# Nanobody design against an Albugo thioredoxin domain-containing protein

The target is a thioredoxin domain-containing protein from Albugo.

Target sequence: MMEVSQSVKDADHWNQILAISEQKLVVVDLHKSWCGPCKIMEPTYKRLIAEIENAQERLLFVSLDQSMLLIETENTPSCKPRFLLFRERKPIVEIAGANAPKLEFLVRQHCPSLKSNDEDP

Starting nanobody, numbered sequentially along the chain: EVQLVESGGGVVQPGGSLRLSCVASRIDFDSSLMAWYRQTPGNQRDWLATILKSGLGFYADSVKGRFTVSRDNAKNTVYLQMNSLRPEDTALYYCRDDVNGYWGQGTLVTVSS

Predicted structure:
């Protein structure tokens, strides 16, 4: 079975992902340890990969256990997922919940073109 | 109407500390992606830090380890704790709602002996 996203393994791996965000749009499923990644979004990832031209060079999906970043968890009663879009090592979009239409719209809006991959005029 | 008001700027010696505050009004603060930027004369505004609703902060390399962003959702306030300040940190500091593009008016930080 082909995996459409990869799990961030440790802090060094996260730093590699941040470096990739200088070239690609990185979509992060930020989840609690006990919830795991949001599986219901996998069809949306597959559609985006199939429909976006040259997606392998422009787009990357990852999942990140929030405990790996030593964050204080808000007092939320649910496993509601949170999605972040990263470019140039900073978050540029935050999406609360498994909102596939909003994720798809914002991914298409922020996904870099191959011309902009140079980042230099 | 949406307003972002920064405060806490001032003059401090190198190695010193300051804490900036940004109070947001008429913003859906819980859905906003709040960030700090700074600007020196003649330059573009530089991103410094972003804070999630969960309290997780992301930082530019230039301030990582020295600056800490935090938020108090009950007060609609974002903070920037600045430690180990250097003369190159002298700038006008802005908070921003990165989702909606609203900017504050800025608060001046001067690091000088």
């Amino acid at each position: 079975m082909m995996e459409v996203s990869q799990s961030v393994k440790d802090a060094d791996h996260w730093n590699q992902i941040l470096a990739i965000s200088e070239q690609k749009l990185v979509v992060v499923d930020l989840h609690k340890s006990w919830c795991g990644p949001c599986k219901i979004m996998e069809p949306t990832y597959k559609r985006l990969i199939a429909e976006i031209e040259n997606a392998q060079e422009r787009l990357l999906f990852v999942s990140l256990d929030q405990s790996m970043l030593l964050i204080e968890t808000e007092n939320t009663p649910s496993c509601k997922p949170r999605f972040l879009l990263f470019r140039e090592r900073k978050p540029i979009v935050e999406i609360a919940g498994a909102n596939a239409p909003k994720l798809e719209f914002l991914v298409r809006q922020h996904c870099p073109s191959l011309k902009s991959n140079d980042e230099d005029p | 109407e949406v307003q972002l008001v920064e405060s806490g700027g001032g003059v401090v010696q190198p190695g010193g500390s300051l804490r900036l505050s940004c109070v947001a009004s008429r913003i859906d603060f819980d859905s906003s992606l709040m960030a700090w930027y700074r600007q020196t004369p003649g330059n573009q505004r530089d991103w410094l830090a972003t804070i999630l609703k969960s309290g997780l902060g992301f930082y530019a390399d230039s301030v990582k380890g020295r600056f800490t962003v935090s938020r108090d959702n009950a007060k609609n306030t974002v903070y920037l704790q600045m430690n180990s300040l250097r003369p190159e940190d002298t700038a006008l500091y802005y908070c921003r709602d990165d989702v909606n593009g609203y900017w504050g008016q800025g608060t001046l930080v001067t690091v000088s002996s």

All structures and binding outcomes here are computed, and none has been tested by experiment.

Trial 1. F58M reduces predicted binding relative to the starting nanobody, which remains the working design. F58, in the binder's CDR2, rests against the target's L84, F86 and P91, a nonpolar patch on its strands. With methionine there, the binder cannot be placed on the target with confidence. Methionine is also hydrophobic, so the loss may reflect a need for the broad, rigid face of a ring.

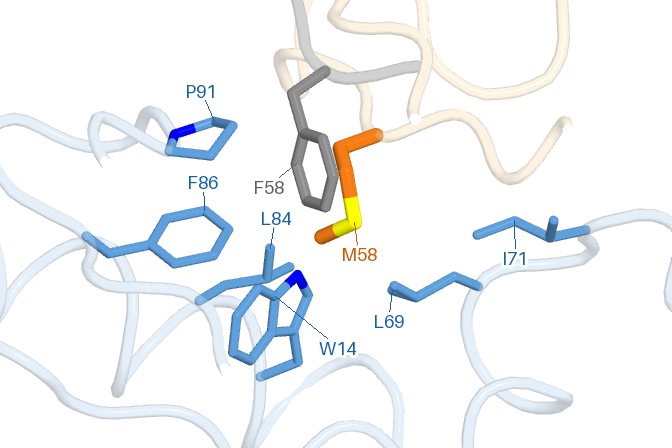
F58M near target L84, F86 and P91, with the old side chain in gray, the new one in orange and target residues in blue. Only one of the repeated predictions is pictured each time, with dashes for its possible hydrogen bonds; some don't hold up in repeat predictions, and the text doesn't count them.

Trial 2. S54P is computed to be unfavorable and is set aside. The CDR2 serine only grazes target E74, and proline makes a similarly faint contact with target R82, while binder L56 gains a contact with target L30. These changes do not explain the result, although proline's restricted backbone may suit this point in the loop poorly.

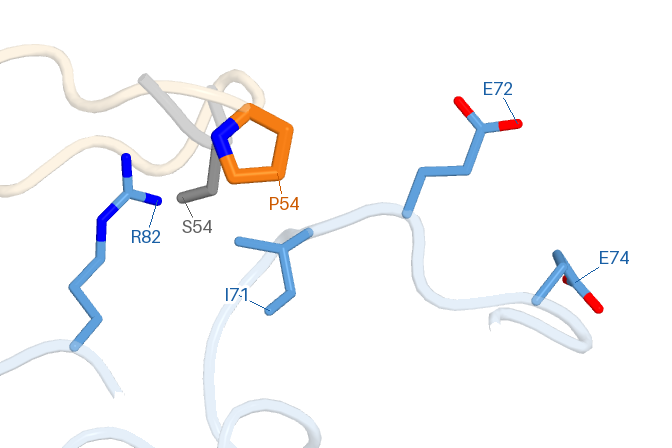
S54P with target I71, E72, E74 and R82.

Trial 3. With S32P, predicted binding is reduced, so serine stays. This CDR1 residue has only a glancing contact with target E94, yet the proline variant yields no reliable model of the complex. Proline removes a backbone NH and limits the chain's angles, which could disturb the neighboring binder residue L33.

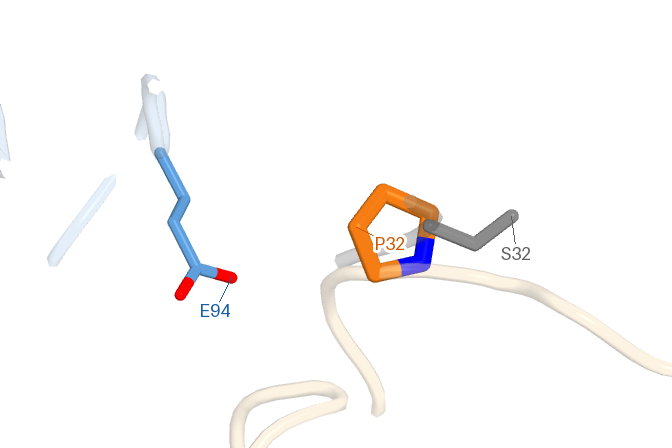
S32P beside target E94.

Trial 4. L33F reduces predicted binding and is not kept. In CDR1, L33 lies along the target strand formed by I92, V93 and E94. Phenylalanine leaves the binder's position uncertain, so there are no new contacts to interpret. A plausible reading is that a rigid ring fits this surface less easily than leucine does.

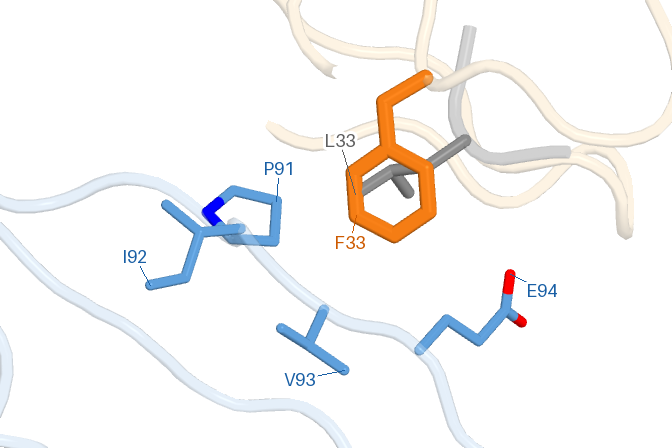
L33F with target P91, I92, V93 and E94.

Trial 5. K53T improves predicted binding and enters the working design. The CDR2 lysine hardly reaches target E94, despite their opposite charges. Threonine sits against E94 and hydrogen-bonds to it through both its side chain and its backbone. A short polar group held in position appears to serve this glutamate better than a positive charge on a long, mobile chain.

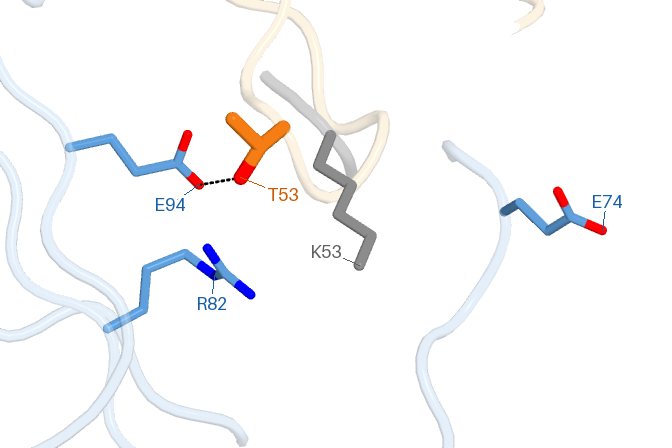
K53T with target E74, R82 and E94.

Trial 6. L33V+L52F is computed to be strongly unfavorable, and both leucines stay. In the working design, L33 contacts target I92 and V93, while L52 in CDR2 contacts target L84 and E94. The variant has no dependable bound arrangement. Valine may fall short of the strand, or phenylalanine may crowd it, but their effects cannot be separated here.

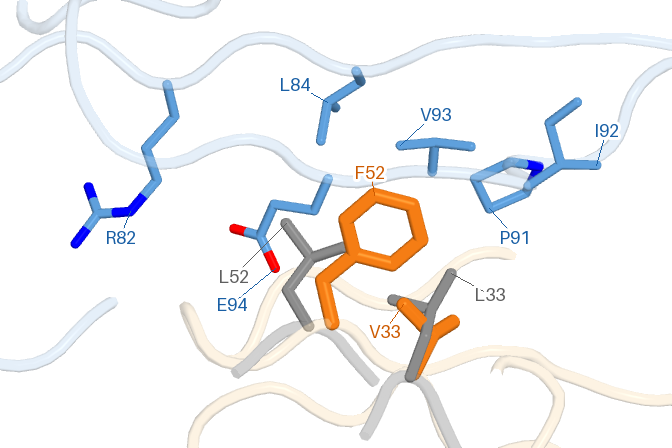
L33V+L52F with target L84, I92, V93 and E94.

Trial 7. Predicted binding is reduced by L33S, which is dropped. Serine forms a hydrogen bond from CDR1 to target E94 but gives up leucine's packing against target I92 and V93. The trade suggests that covering this nonpolar stretch matters more. A new hydrogen bond often brings little net gain, because both partners must first give up bonds to water.

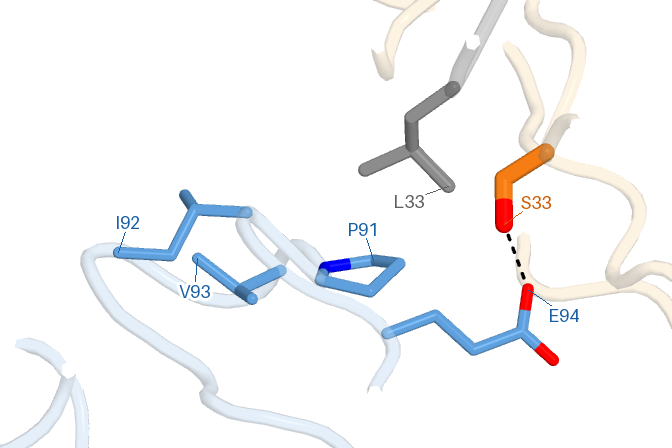
L33S alongside target P91, I92, V93 and E94.

Trial 8. L33M is computed to be favorable and joins K53T in the working design. Methionine meets the same target residues as leucine, I92 and V93, so the contacts alone do not explain the gain. Its flexible, unbranched chain may settle more closely along the strand, supplying the nonpolar surface that serine lacks without the stiffness of phenylalanine.

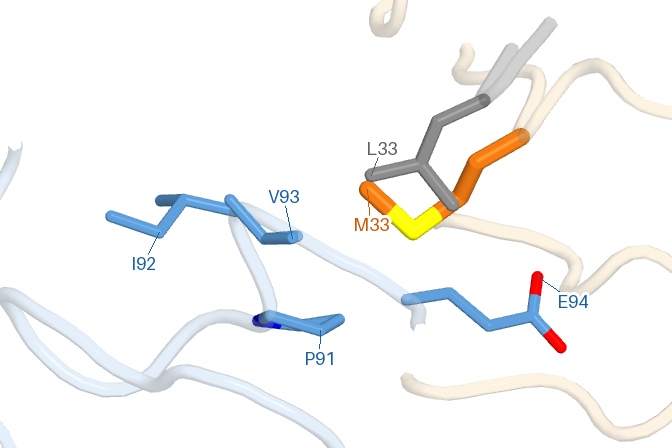
L33M near target P91, I92, V93 and E94.

Trial 9. F58I reduces predicted binding, and phenylalanine is retained. In the working design, this CDR2 ring touches the target's helical L69 as well as L84, F86 and P91. Isoleucine loses L84 while keeping the others. Together with the methionine result, this suggests that hydrophobicity is insufficient and that the side chain must also span the patch.

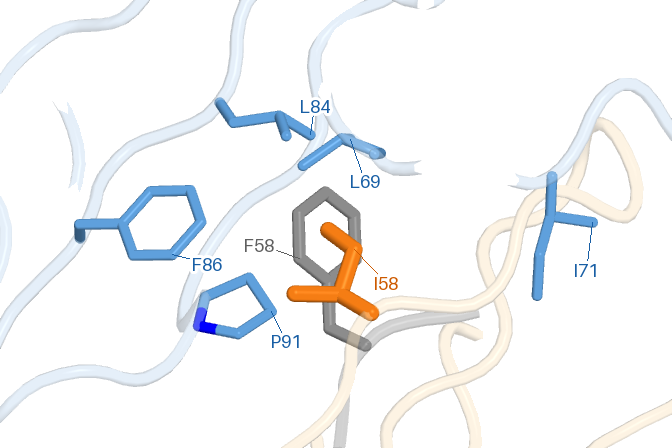
F58I with target L69, L84, F86 and P91.

Trial 10. For G55H+G57W, predicted binding is reduced, and neither replacement is carried forward. Both CDR2 glycines lightly brush target E72. Histidine finds no consistent partner, whereas tryptophan lies against target I71 and E72, and binder S54 gains contact with target R82. The added contacts do not account for the loss. Glycine permits backbone shapes that other residues resist, so either replacement could strain the loop.

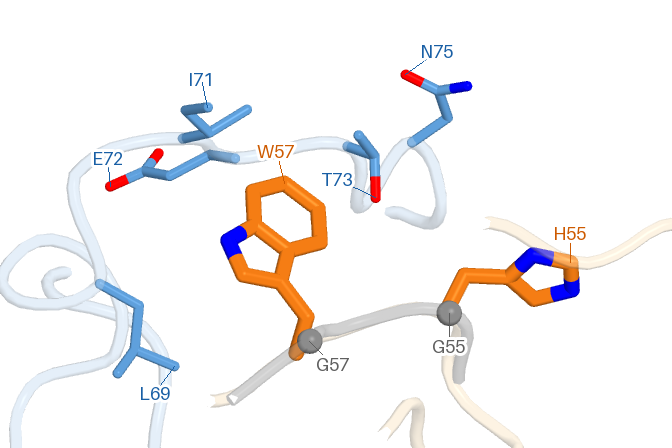
G55H+G57W with target L69, I71, E72 and T73.

Trial 11. T53R is computed to be unfavorable, so threonine remains. In the working design, the hydroxyl of this CDR2 residue hydrogen-bonds to target R82 and E94. Arginine preserves the backbone bond and packing with E94 but loses the side-chain bonds. A hydroxyl can both donate and accept, which may explain why it suits this oppositely charged pair better than arginine or lysine, either of which could be repelled by R82.

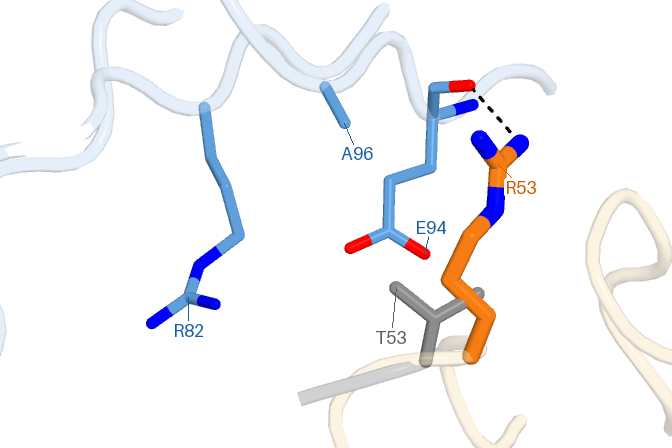
T53R with target R82, E94 and A96.

Trial 12. L52R+G57V greatly reduces predicted binding and is discarded. Beforehand, binder L52 rests on target L84 and E94, and binder G57 just skims target E72. Afterward, no trustworthy placement emerges. Burying arginine's charge beside L84 could be costly even with E94 nearby, but valine might also distort CDR2, and the trial isolates neither.

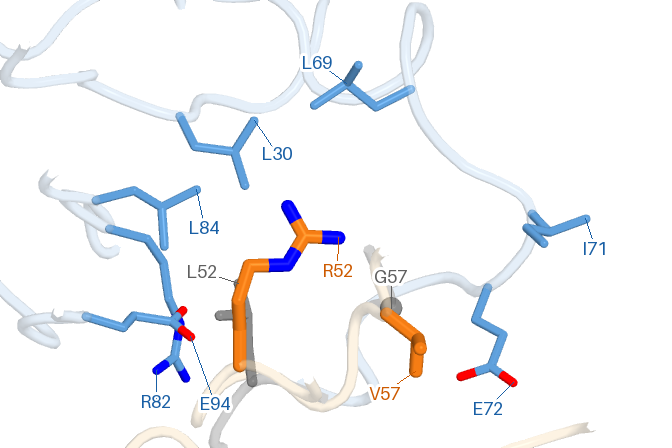
L52R+G57V with target I71, E72, L84 and E94.

Trial 13. Predicted binding is improved with L56I+D98T, and the working design takes both. At position 56 in CDR2, isoleucine contacts the target's helical Q66, as leucine does. Position 98 in CDR3 has no persistent target contact before or after, and binder Y37 loses a hydrogen bond to target K90. The contacts therefore leave the gain unexplained, and neither replacement can be credited alone.

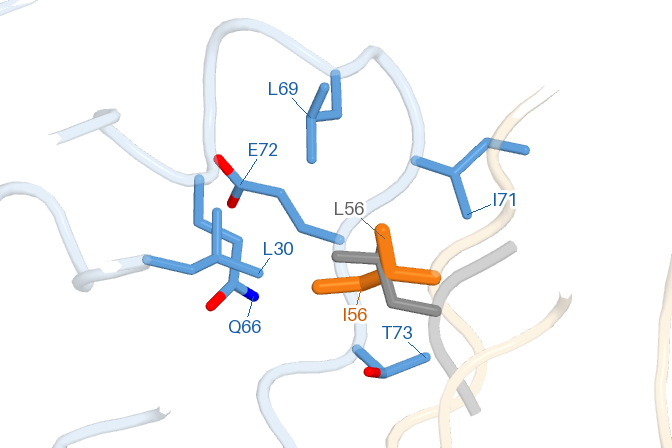
L56I with target L30, Q66, L69 and I71.

Trial 14. G57P+V99T is computed to be favorable, and both are carried forward. In the working design, G57 has no lasting target contact, whereas proline meets I71 in a target loop. Binder I56 also gains contact with target L30. Proline may add nonpolar surface while steadying CDR2. Position 99 in CDR3 has no regular partner on the target as either residue, but an indirect contribution remains possible.

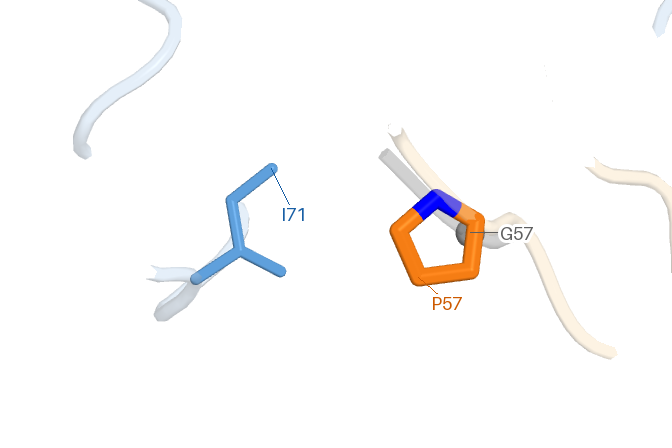
G57P beside target I71.

Trial 15. M33Y+L52I reduces predicted binding and is not adopted. In CDR1, tyrosine keeps methionine's contacts with target I92 and V93, adds E94 and hydrogen-bonds to the backbone of I92, but loses P91. In CDR2, isoleucine retains leucine's target partners, L84 and E94. A poor fit for rings at position 33 would agree with L33F, although the altered branching at position 52 could also be responsible.

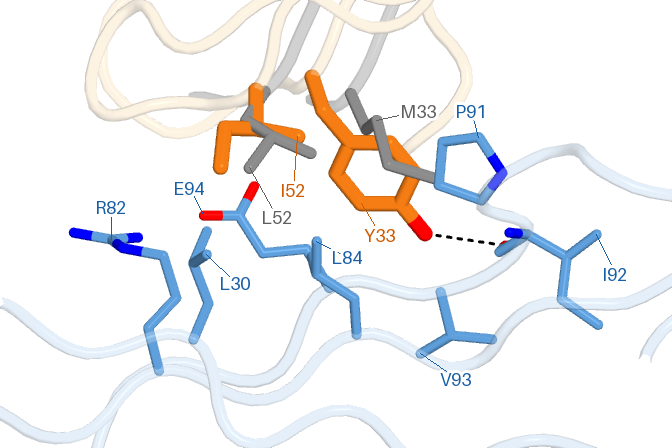
M33Y+L52I with target L84, P91, I92, V93 and E94.

Trial 16. S54Q leaves predicted binding essentially unchanged, and the working design keeps serine. This CDR2 residue sits at the fringe of target E74, R82 and E94. Glutamine reaches R82, lying against it and forming a hydrogen bond, while binder I56 loses contact with target L30 and I71. A gain at one point in the loop may thus be offset at another.

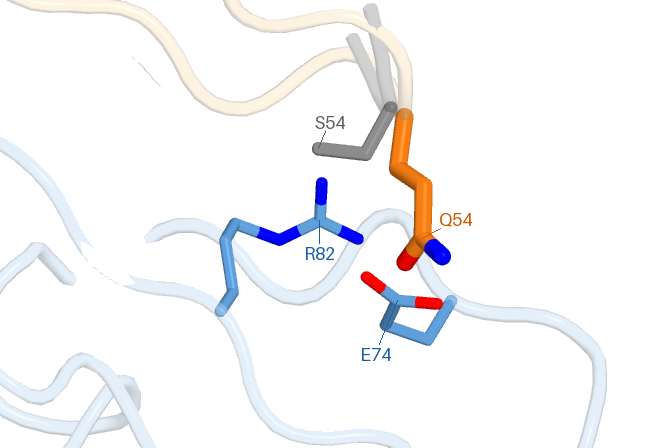
S54Q with target E74 and R82.

Trial 17. P57Y is computed to be unfavorable, so proline stays. Both residues contact target I71 from CDR2, so no change of partner explains the difference. Because binder T99 is present in both designs, this comparison does isolate a preference for proline over tyrosine. Its compact shape or its constraint on the backbone may be what counts.

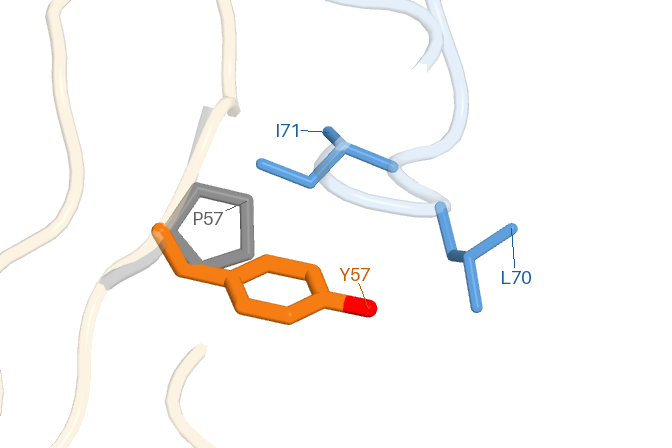
P57Y with target L70 and I71.

Trial 18. With I56V, predicted binding is about the same, and isoleucine is retained. The shorter valine keeps this CDR2 position in contact with target Q66 and I71 but no longer reaches target L30. That contact appears to contribute little, and a smaller branched hydrophobic residue seems adequate.

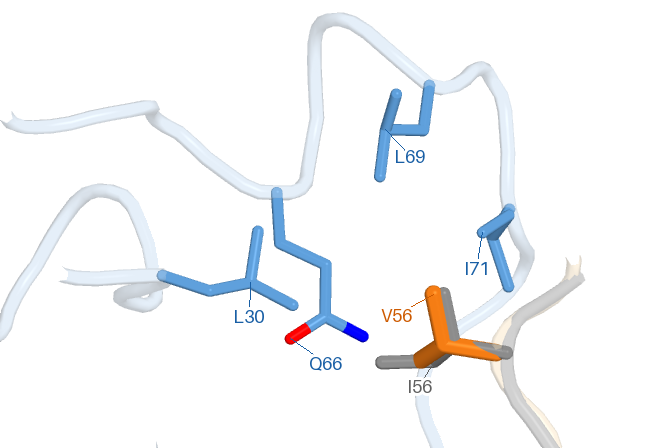
I56V near target L30, Q66, L69 and I71.

Trial 19. F58Y sharply reduces predicted binding and is rejected. Tyrosine keeps the CDR2 ring against target L84, F86 and P91 but loses target L69. The only chemical addition is a hydroxyl, which may crowd the site or be buried without a polar partner. With methionine and isoleucine also unfavorable, the patch seems to prefer both the shape and the nonpolar edge of phenylalanine.

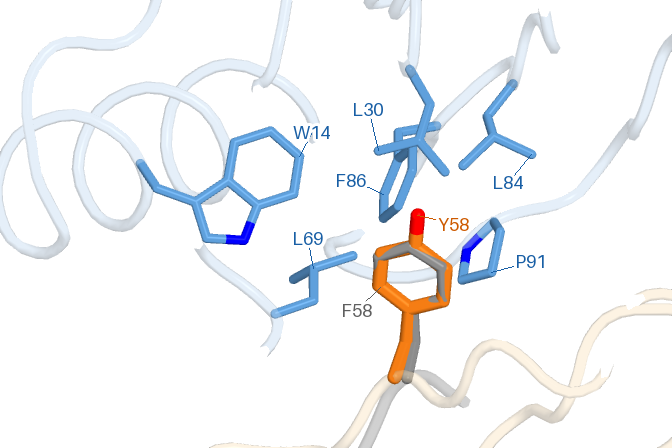
F58Y with target W14, L69, L84, F86 and P91.

The best design overall carries L33M+K53T+L56I+G57P+D98T+V99T. Its predicted binding is greatly improved over the starting nanobody, and its interface is modeled with confidence.

Final sequence: EVQLVESGGGVVQPGGSLRLSCVASRIDFDSSMMAWYRQTPGNQRDWLATILTSGIPFYADSVKGRFTVSRDNAKNTVYLQMNSLRPEDTALYYCRDTTNGYWGQGTLVTVSS

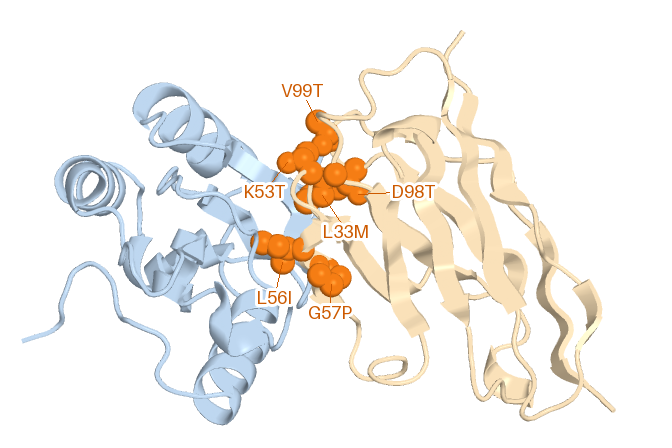
The whole final complex, with the target in pale blue, the binder in pale orange and side chains that differ from the start as orange spheres.

The predictions favor a binder that covers the target's strands mainly with CDR2, helped by CDR1. Phenylalanine is preferred at binder position 58, against target L69, L84, F86 and P91, and flexible, nonpolar methionine at position 33, along target P91, I92 and V93. Position 53 favors threonine, whose hydroxyl links target R82 and E94. Leucine is the prudent choice at position 52, against target L84 and E94, although its alternatives appear only in paired replacements.

Near target I71, the models favor isoleucine or valine at binder position 56 and proline at 57. The framework also contributes, though no trial probes it: binder W47 contacts target K90 and P91, binder T50 contacts target P91, and binder D61 forms a salt bridge with target R89. The CDR3 threonines at 98 and 99 make no consistent target contact, and their individual value is unknown.

The predictions argue against tyrosine or ringless hydrophobic residues at binder position 58, serine or a rigid ring at 33, long positive side chains at 53, proline at 32 or 54, and probably bulky aromatics at 57. They favor closely fitted nonpolar packing, with hydrogen bonds added where that packing is preserved.